The binder covers a largely helical surface of a DUF47 family protein from Methanomicrobia, where leucine, phenylalanine and alanine side chains lie among acidic residues. All structures are models, and each gain, loss or retention of binding is assessed by computation, not by measurement.

The target sequence is MREEKKEKKVSEIFLKTVNSFYKESATIFKECDEILDNYKKGKDITDDLNAFKLRRPSIFALIDGIFHKEVDLEDKLDRAGIEEEKREKMREFKNRFAGLSDEIDLFVLAELGIGI

The starting minibinder, of 77 residues, is SRLTPFQVKEFAELRAKVEAGSPEALEPYVADIAKVVIKRIAKLDGEPGGGKISEEEAASYTKEQLLELFDQLEARQ

Structure prediction before any mutation:
């Protein structure tokens, strides 16, 4: 399989994810804020994170990539040619969820990753 | 700083999976497990930018070394 075909397909998935996010951003921000609020109250957010992942698998994969895999969001947005209005929403999204970045990494491993 | 209740639960659950897993079953996850535990230890120790290790180093951990990392994490609770 040629690397150019794989990279083009990955870029198309990312662009679709950004566009889908932008369309529903207000709702997604509310969901993120509710999860963070529950966490700050000392609640177990495992079910909240599971529900978010099931509703929005591509957006959850993006969060995991940004925080766990150290994906550079600004570089990806720039290479994909994303217009500034959508970039601003994505930055706001990253900033809002950054308070849970370590929790997301841990959730992925403890709940989803290890099939043993 | 201390671990949050969510972190205590999830690190314990992750440790239990490592204890139950054979080295072969753990192999695809070794690097990710090592990184997440080492990063948390570094944060508890107050190390700026600490806990970075190369993918190759992270993948080199054995099951026993991973369990030692969990011991170190728990000692800081």
């Amino acid at each position: 399989m040629r690397e150019e075909k794989k990279e083009k397909k990955v870029s198309e998935i990312f662009l679709k994810t950004v566009n889908s996010f932008y369309k529903e951003s207000a709702t997604i921000f509310k969901e993120c804020d509710e999860i963070l609020d529950n966490y700050k109250k000392g609640k177990d957010i495992t079910d909240d994170l599971n529900a978010f992942k099931l509703r929005r698998p591509s957006i959850f994969a993006l969060i995991d990539g940004i925080f766990h895999k150290e994906v550079d969001l600004e570089d990806k947005l720039d290479r994909a040619g994303i217009e500034e209005e959508k970039r601003e929403k994505m930055r706001e999204f990253k900033n809002r969820f950054a308070g849970l970045s370590d929790e997301i990494d841990l959730f992925v491993l403890a709940e989803l990753g290890i099939g043993i | 700083s201390r671990l949050t209740p969510f972190q205590v639960k999830e690190f314990a659950e992750l440790r239990a999976k490592v204890e139950a897993g054979s080295p072969e079953a753990l192999e695809p996850y070794v690097a990710d497990i090592a990184k997440v535990v080492i990063k948390r230890i570094a944060k508890l120790d107050g190390e700026p930018g600490g806990g970075k290790i190369s993918e190759e180093e992270a993948a080199s951990y054995t099951k026993e070394q991973l369990l030692e990392l969990f011991d170190q994490l728990e000692a800081r609770q």

The binder meets this surface mainly through helix 1, which presents Phe6, Glu10, Phe11 and Leu14, and helix 3, which presents Val36, Lys39, Arg40 and Lys43. Each candidate is made from the best design so far, called the parent, and is compared with it.

It seems from the models that Ala25Met and Leu26Val, when placed together in the parent, are highly unfavorable to binding. Both lie in helix 2, where Ala25 has no lasting contact with the target and Leu26 only grazes target Ile116. The candidate cannot be placed reliably on the target, and such sparse original contacts do not explain the loss. Neither swap is kept.

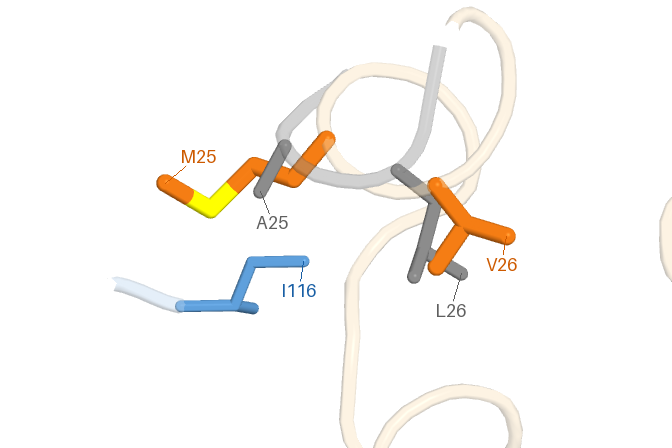
Ala25Met and Leu26Val near target Ile116, with old side chains in gray, new ones in orange and the target in blue. In every panel, a dashed line is a polar contact in that particular model; the text follows the consensus of the predictions, so the two can differ.

One would expect the Glu10Arg candidate to bind far more weakly than the parent. Binder Glu10 hydrogen-bonds to target Thr46 and lies against Leu106, Ala110 and the like-charged Glu111. Arginine could in principle pair with that glutamate, yet no dependable binding mode emerges. Its bulky charged tip may be hard to accommodate in this partly nonpolar site, and the parent stands.

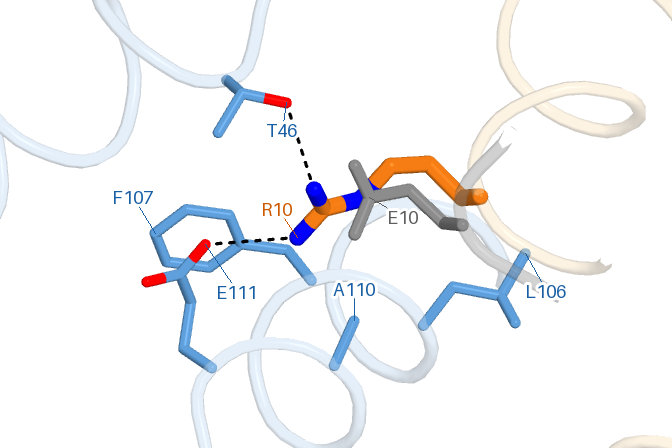
Glu10Arg among target Thr46, Leu106, Phe107, Ala110 and Glu111.

Predicted binding with Thr4Ile and Lys43Arg worsens sharply. In the parent, Thr4 in the loop before helix 1 rests on target Tyr39, and binder Lys43 forms a salt bridge with target Asp102. The swaps remove a hydroxyl and enlarge a cation, but the modelled complex is too uncertain to show which matters. Both are dropped.

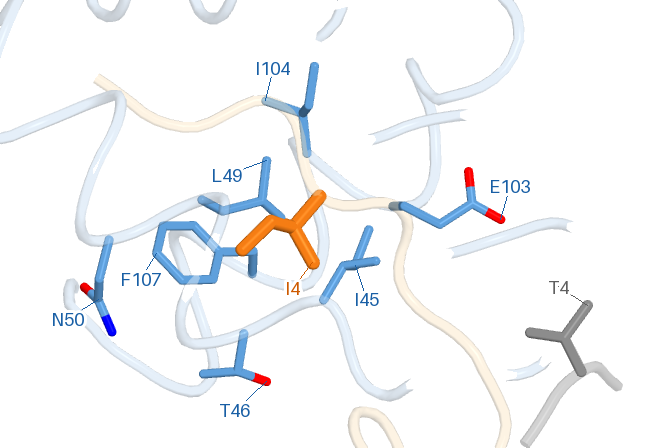
Thr4Ile, with the candidate laid onto the parent's pose and target residues including Ile45, Thr46, Leu49 and Glu103.

Once Glu13Ile is made, the binder is predicted to grip the target about as tightly as the parent does. This helix 1 swap removes a negative charge near target Glu111 and adds nonpolar contact with target Ala110. Although chemically reasonable, it brings no clear benefit in this parent and is not adopted.

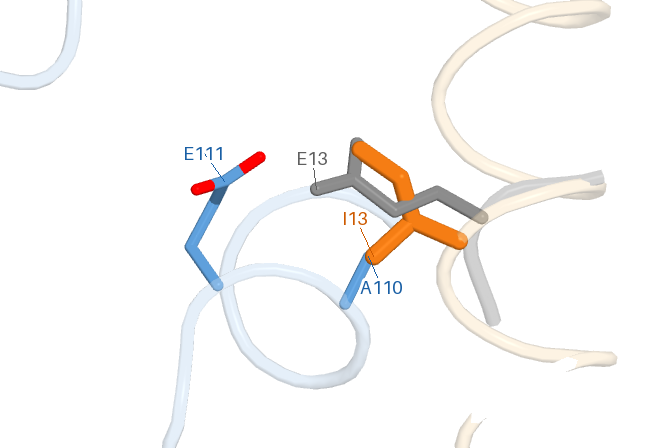
Glu13Ile beside target Ala110 and Glu111.

Glu10Met and Lys52His, when placed in the parent, seem favorable to predicted binding. Binder Met10 gives up the glutamate's hydrogen bond and its proximity to target Glu111, and settles against target Thr46, Leu106 and Phe107. A flexible, uncharged side chain probably suits this patch better than a carboxylate. Binder position 52, in a loop, has no persistent target contact before or after, so Met10 is the likelier contributor, though the pairing leaves that unproven. The candidate becomes the parent, carrying both swaps.

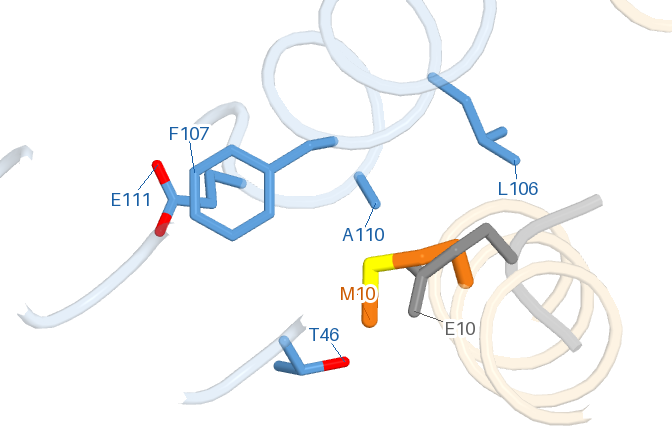
Glu10Met among target Thr46, Leu106, Phe107, Ala110 and Glu111.

One would expect the candidate with Leu14Asp and Gly21Leu to bind much more weakly than this new parent. Binder Leu14 covers target Leu109 and Ala110, whereas Gly21, in a binder loop, merely skims target Ile114 and Gly115. No trustworthy arrangement of the complex is found. Burying a carboxylate on a nonpolar surface is a plausible cause, but losing the glycine could also strain the loop. The pair is discarded.

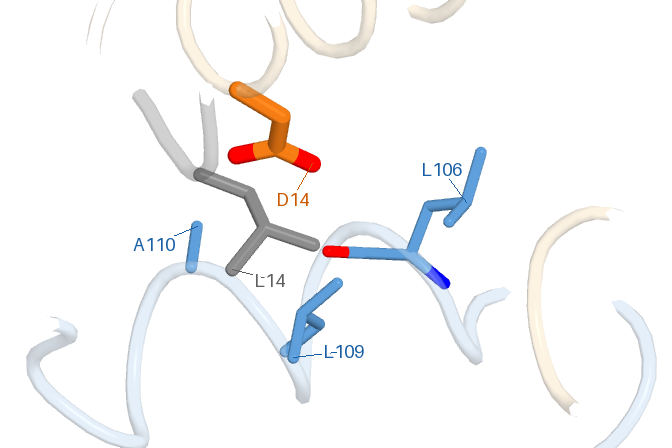
Leu14Asp with target Leu106, Leu109 and Ala110.

Computed binding with Phe11Trp worsens. Either ring reaches from helix 1 to target Leu106, but with tryptophan, binder Val36 loses contact with that leucine and binder Arg40 loses a salt bridge to target Glu103. The larger ring may nudge helix 3 out of position, and Phe11 is retained.

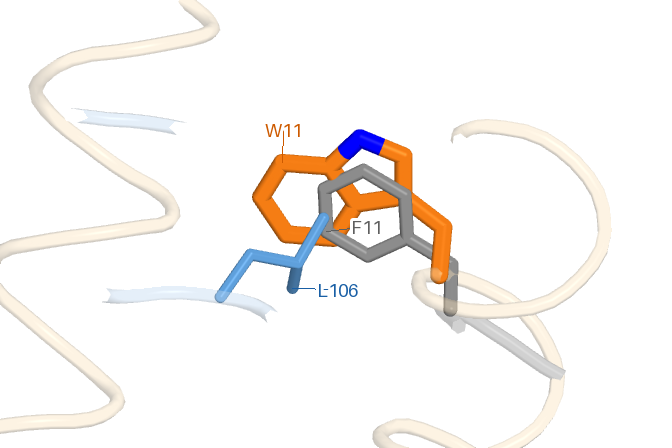
Phe11Trp beside target Leu106.

Once Phe11Tyr is made, the binder is expected to hold the target about as firmly as the parent does. Tyrosine keeps the contact with target Leu106, while binder Lys9 gains a hydrogen bond to target Thr46 and binder Val36 meets target Asp105. The site apparently accepts an added hydroxyl more readily than a fused ring. With no net gain, the parent is unchanged.

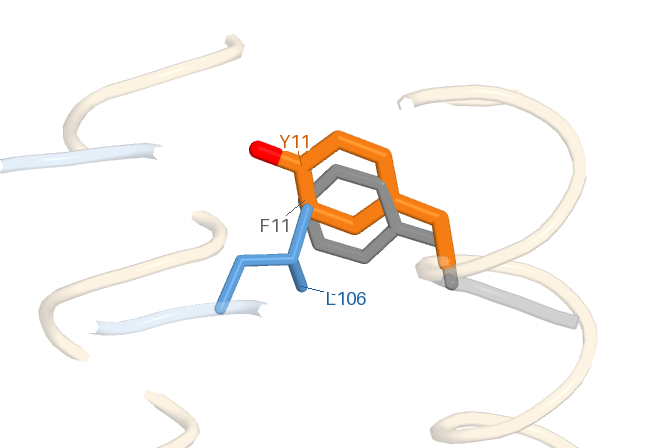
Phe11Tyr beside target Leu106.

It seems that Lys39Tyr, when placed in the parent, is unfavorable to modelled binding. The tyrosine on helix 3 still lies against target Asp102, but a hydrogen bond replaces the salt bridge. Binder Lys43 also loses its bridge to that aspartate, and binder Val36 leaves target Leu106. New contacts from helix 1 evidently do not compensate, suggesting that the aspartate is better served by a positive partner. Lys39 stays.

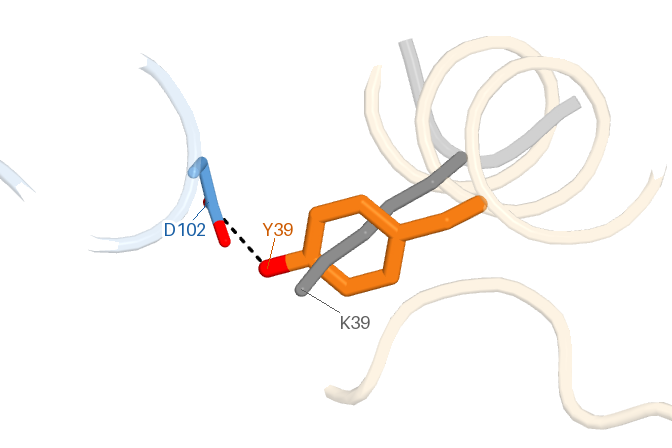
Lys39Tyr beside target Asp102.

One would expect the candidate with Phe6Tyr and Ala25Lys to bind more weakly than the parent. Binder Phe6 nestles among target Asp44, Ile45, Thr46, Leu49, Glu103 and Phe107. Tyrosine adds a hydrogen bond to the backbone of target Glu103 but loses Asp44, Thr46 and Phe107, while Lys25 on helix 2 gains contact with target Gly115 and Ile116. The hydroxyl may shift the ring from a snug seat, although the effect of the lysine cannot be separated. Neither is carried forward.

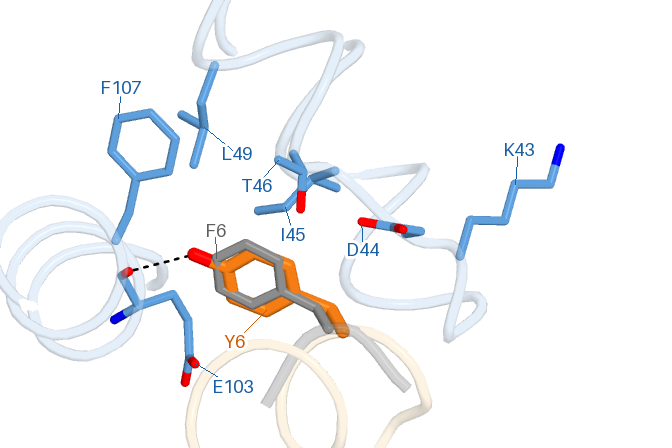
Phe6Tyr among target residues including Asp44, Ile45, Thr46, Leu49, Glu103 and Phe107.

Predicted binding with Leu14Ala and Lys39Met worsens greatly. Binder Ala14 still touches target Leu109 but no longer reaches Ala110, and binder Met39 only brushes target Asp102, with no charge to pair with it. Binder Asp32 and Val36 also lose their respective contacts with target Leu109 and Leu106. Thinner packing and the missing salt bridge may both contribute, and the candidate is set aside.

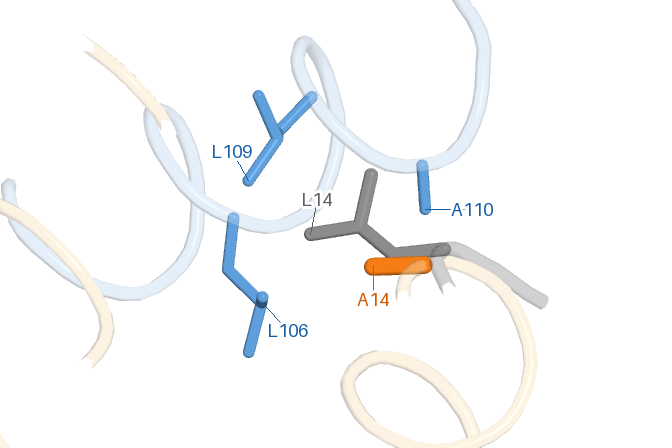
Leu14Ala with target Leu106, Leu109 and Ala110.

Once Ile33Val is made, the modelled grip on the target is about as tight as the parent's. Both side chains, on helix 3, make only glancing contact with target Leu109 and Ile114, so the slightly smaller valine presumably gives up little buried surface. The parent keeps Ile33.

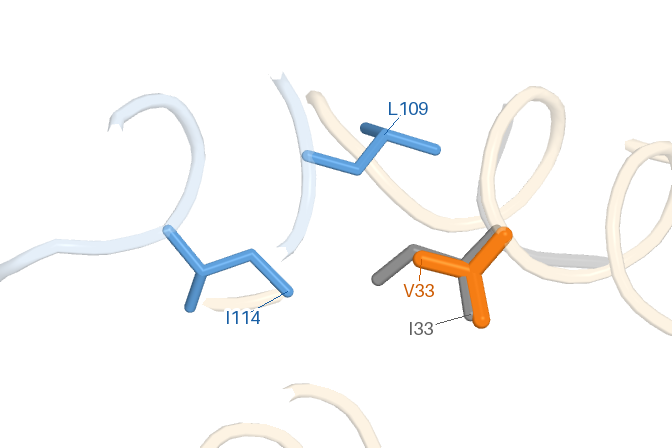
Ile33Val near target Leu109 and Ile114.

Met10Ser and Val36Ser, when placed in the parent, seem strongly unfavorable to computed binding. Binder Ser10 keeps target Leu106 but loses Thr46 and Phe107, and binder Ser36 scarcely reaches target Leu106 and Leu109, which valine covers. Binder Leu14 also parts from target Ala110. Small polar side chains probably leave the nonpolar patch poorly filled, though the share of each swap is unknown. Both are rejected.

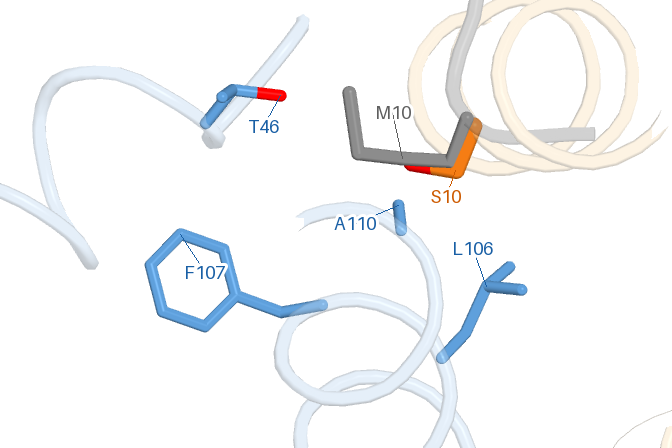
Met10Ser among target Thr46, Leu106, Phe107 and Ala110.

One would expect the Lys9Ala candidate, compared with the parent, to bind more weakly. From helix 1, Lys9 forms a salt bridge with target Asp44 and leans on Thr46, whereas alanine maintains neither contact. Binder Met10 and Glu13 pick up target Ala110, and binder Ala25 picks up target Gly115, but these additions apparently cannot replace the lysine's interactions. Lys9 remains.

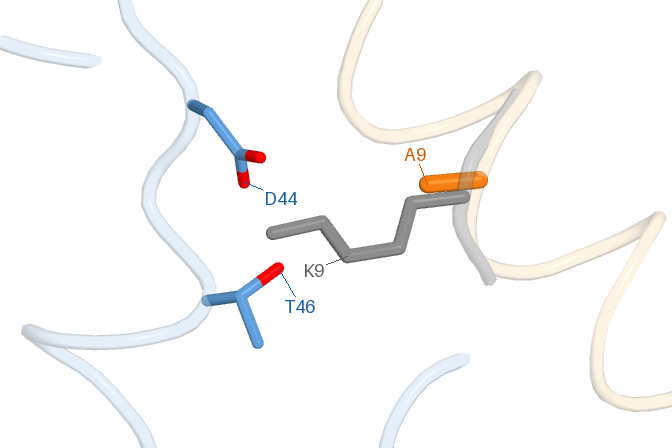
Lys9Ala beside target Asp44 and Thr46.

Predicted binding with Lys43His holds. Histidine at this helix 3 position gives up the salt bridge to target Asp102 and finds no other stable partner. That bridge appears dispensable, perhaps because binder Lys39 already pairs with the same aspartate. The swap offers no advantage and is not taken up.

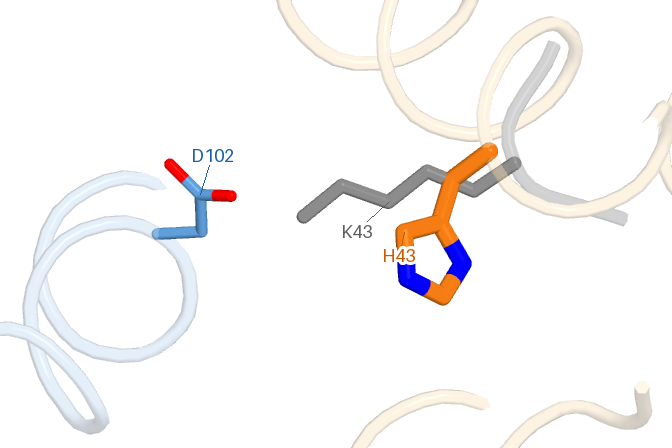
Lys43His near target Asp102.

Once Glu13Ile is made in the present parent, the binder is predicted to grip the target more tightly. Binder Glu13 hardly reaches target Ala110, whereas isoleucine sits against it, and binder Met10 now meets that alanine too. The same swap is neutral in the starting design, which has Glu10 and Lys52. A reasonable inference is that Ile13 and Met10, about a helical turn apart, form a continuous nonpolar surface that Glu10 would interrupt. This candidate becomes the parent.

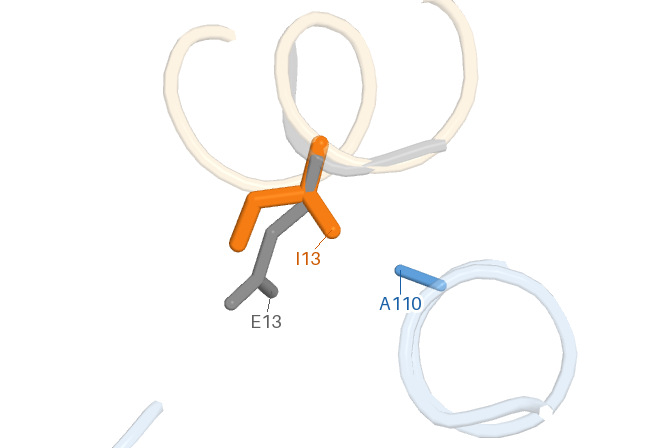
Glu13Ile beside target Ala110.

It seems that Thr4Asn and Phe11Tyr, when placed in the parent, are inconsequential for predicted binding. Asn4 in the binder loop only grazes target Tyr39 and Gly42, while binder Tyr11 stays on target Leu106. Target Thr46 gains a hydrogen bond from binder Lys9 but loses contact with Met10, and binder Val36 reaches target Asp105. These small shifts may offset one another, and neither swap is kept.

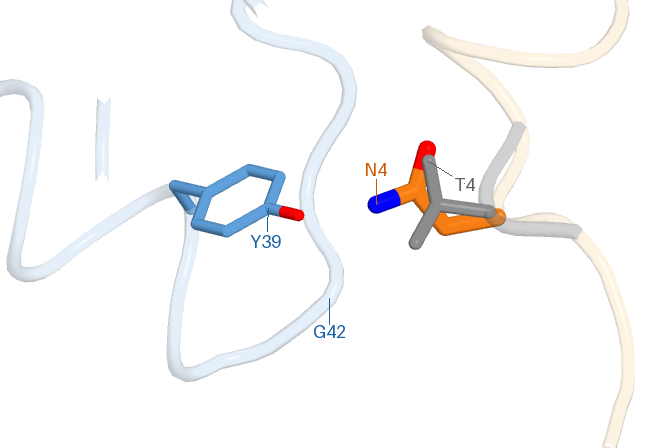
Thr4Asn near target Tyr39 and Gly42.

One would expect the Met10Leu candidate to bind less tightly than the parent. Leucine retains target Leu106, Phe107 and Ala110 but misses Thr46, and binder Phe6 loses contact with target Phe107. Nonpolar character alone thus appears insufficient here, and the longer, unbranched methionine probably spans the site better. Met10 is retained.

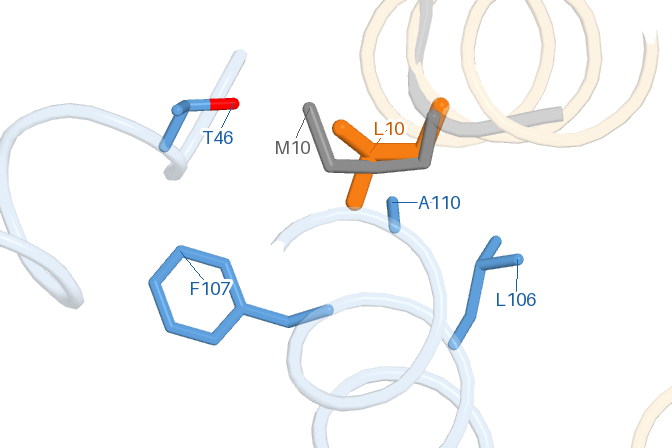
Met10Leu among target Thr46, Leu106, Phe107 and Ala110.

The best design overall carries Glu10Met, Glu13Ile and Lys52His. It is predicted to bind far better than the starting design, and its interface is modelled with confidence.

Its sequence is SRLTPFQVKMFAILRAKVEAGSPEALEPYVADIAKVVIKRIAKLDGEPGGGHISEEEAASYTKEQLLELFDQLEARQ

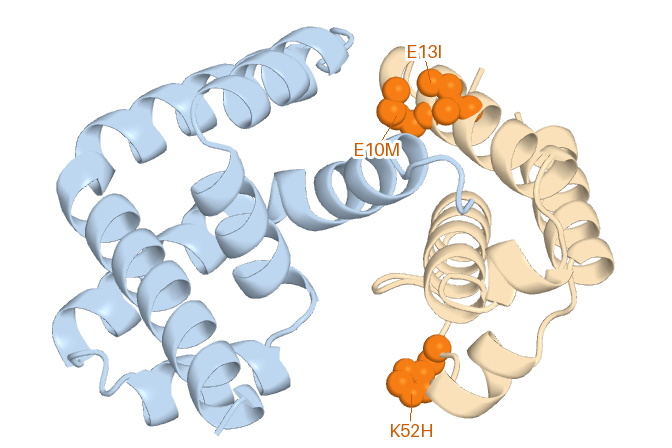
The whole final complex, with the target in pale blue, the binder in pale orange and the side chains that differ from the start as orange spheres.

Against this target, the predictions favor a well-fitted nonpolar face over target Leu106, Phe107, Leu109 and Ala110. On binder helix 1, that means methionine at position 10, isoleucine at 13 alongside that methionine, and phenylalanine or tyrosine at 11. They also favor keeping binder Phe6, Leu14 and Val36, although the evidence for these comes from paired swaps. Around this face, they favor lysines at binder positions 9 and 39 to pair with target Asp44 and Asp102, while binder positions 33 and 43 tolerate valine and histidine, respectively. The binder changes they argue against are charge or leucine's branching at 10, tryptophan's bulk at 11 and loss of the positive charge at 9 or 39, along with, less certainly, a ring hydroxyl at 6 and small or polar side chains at 10, 14 and 36.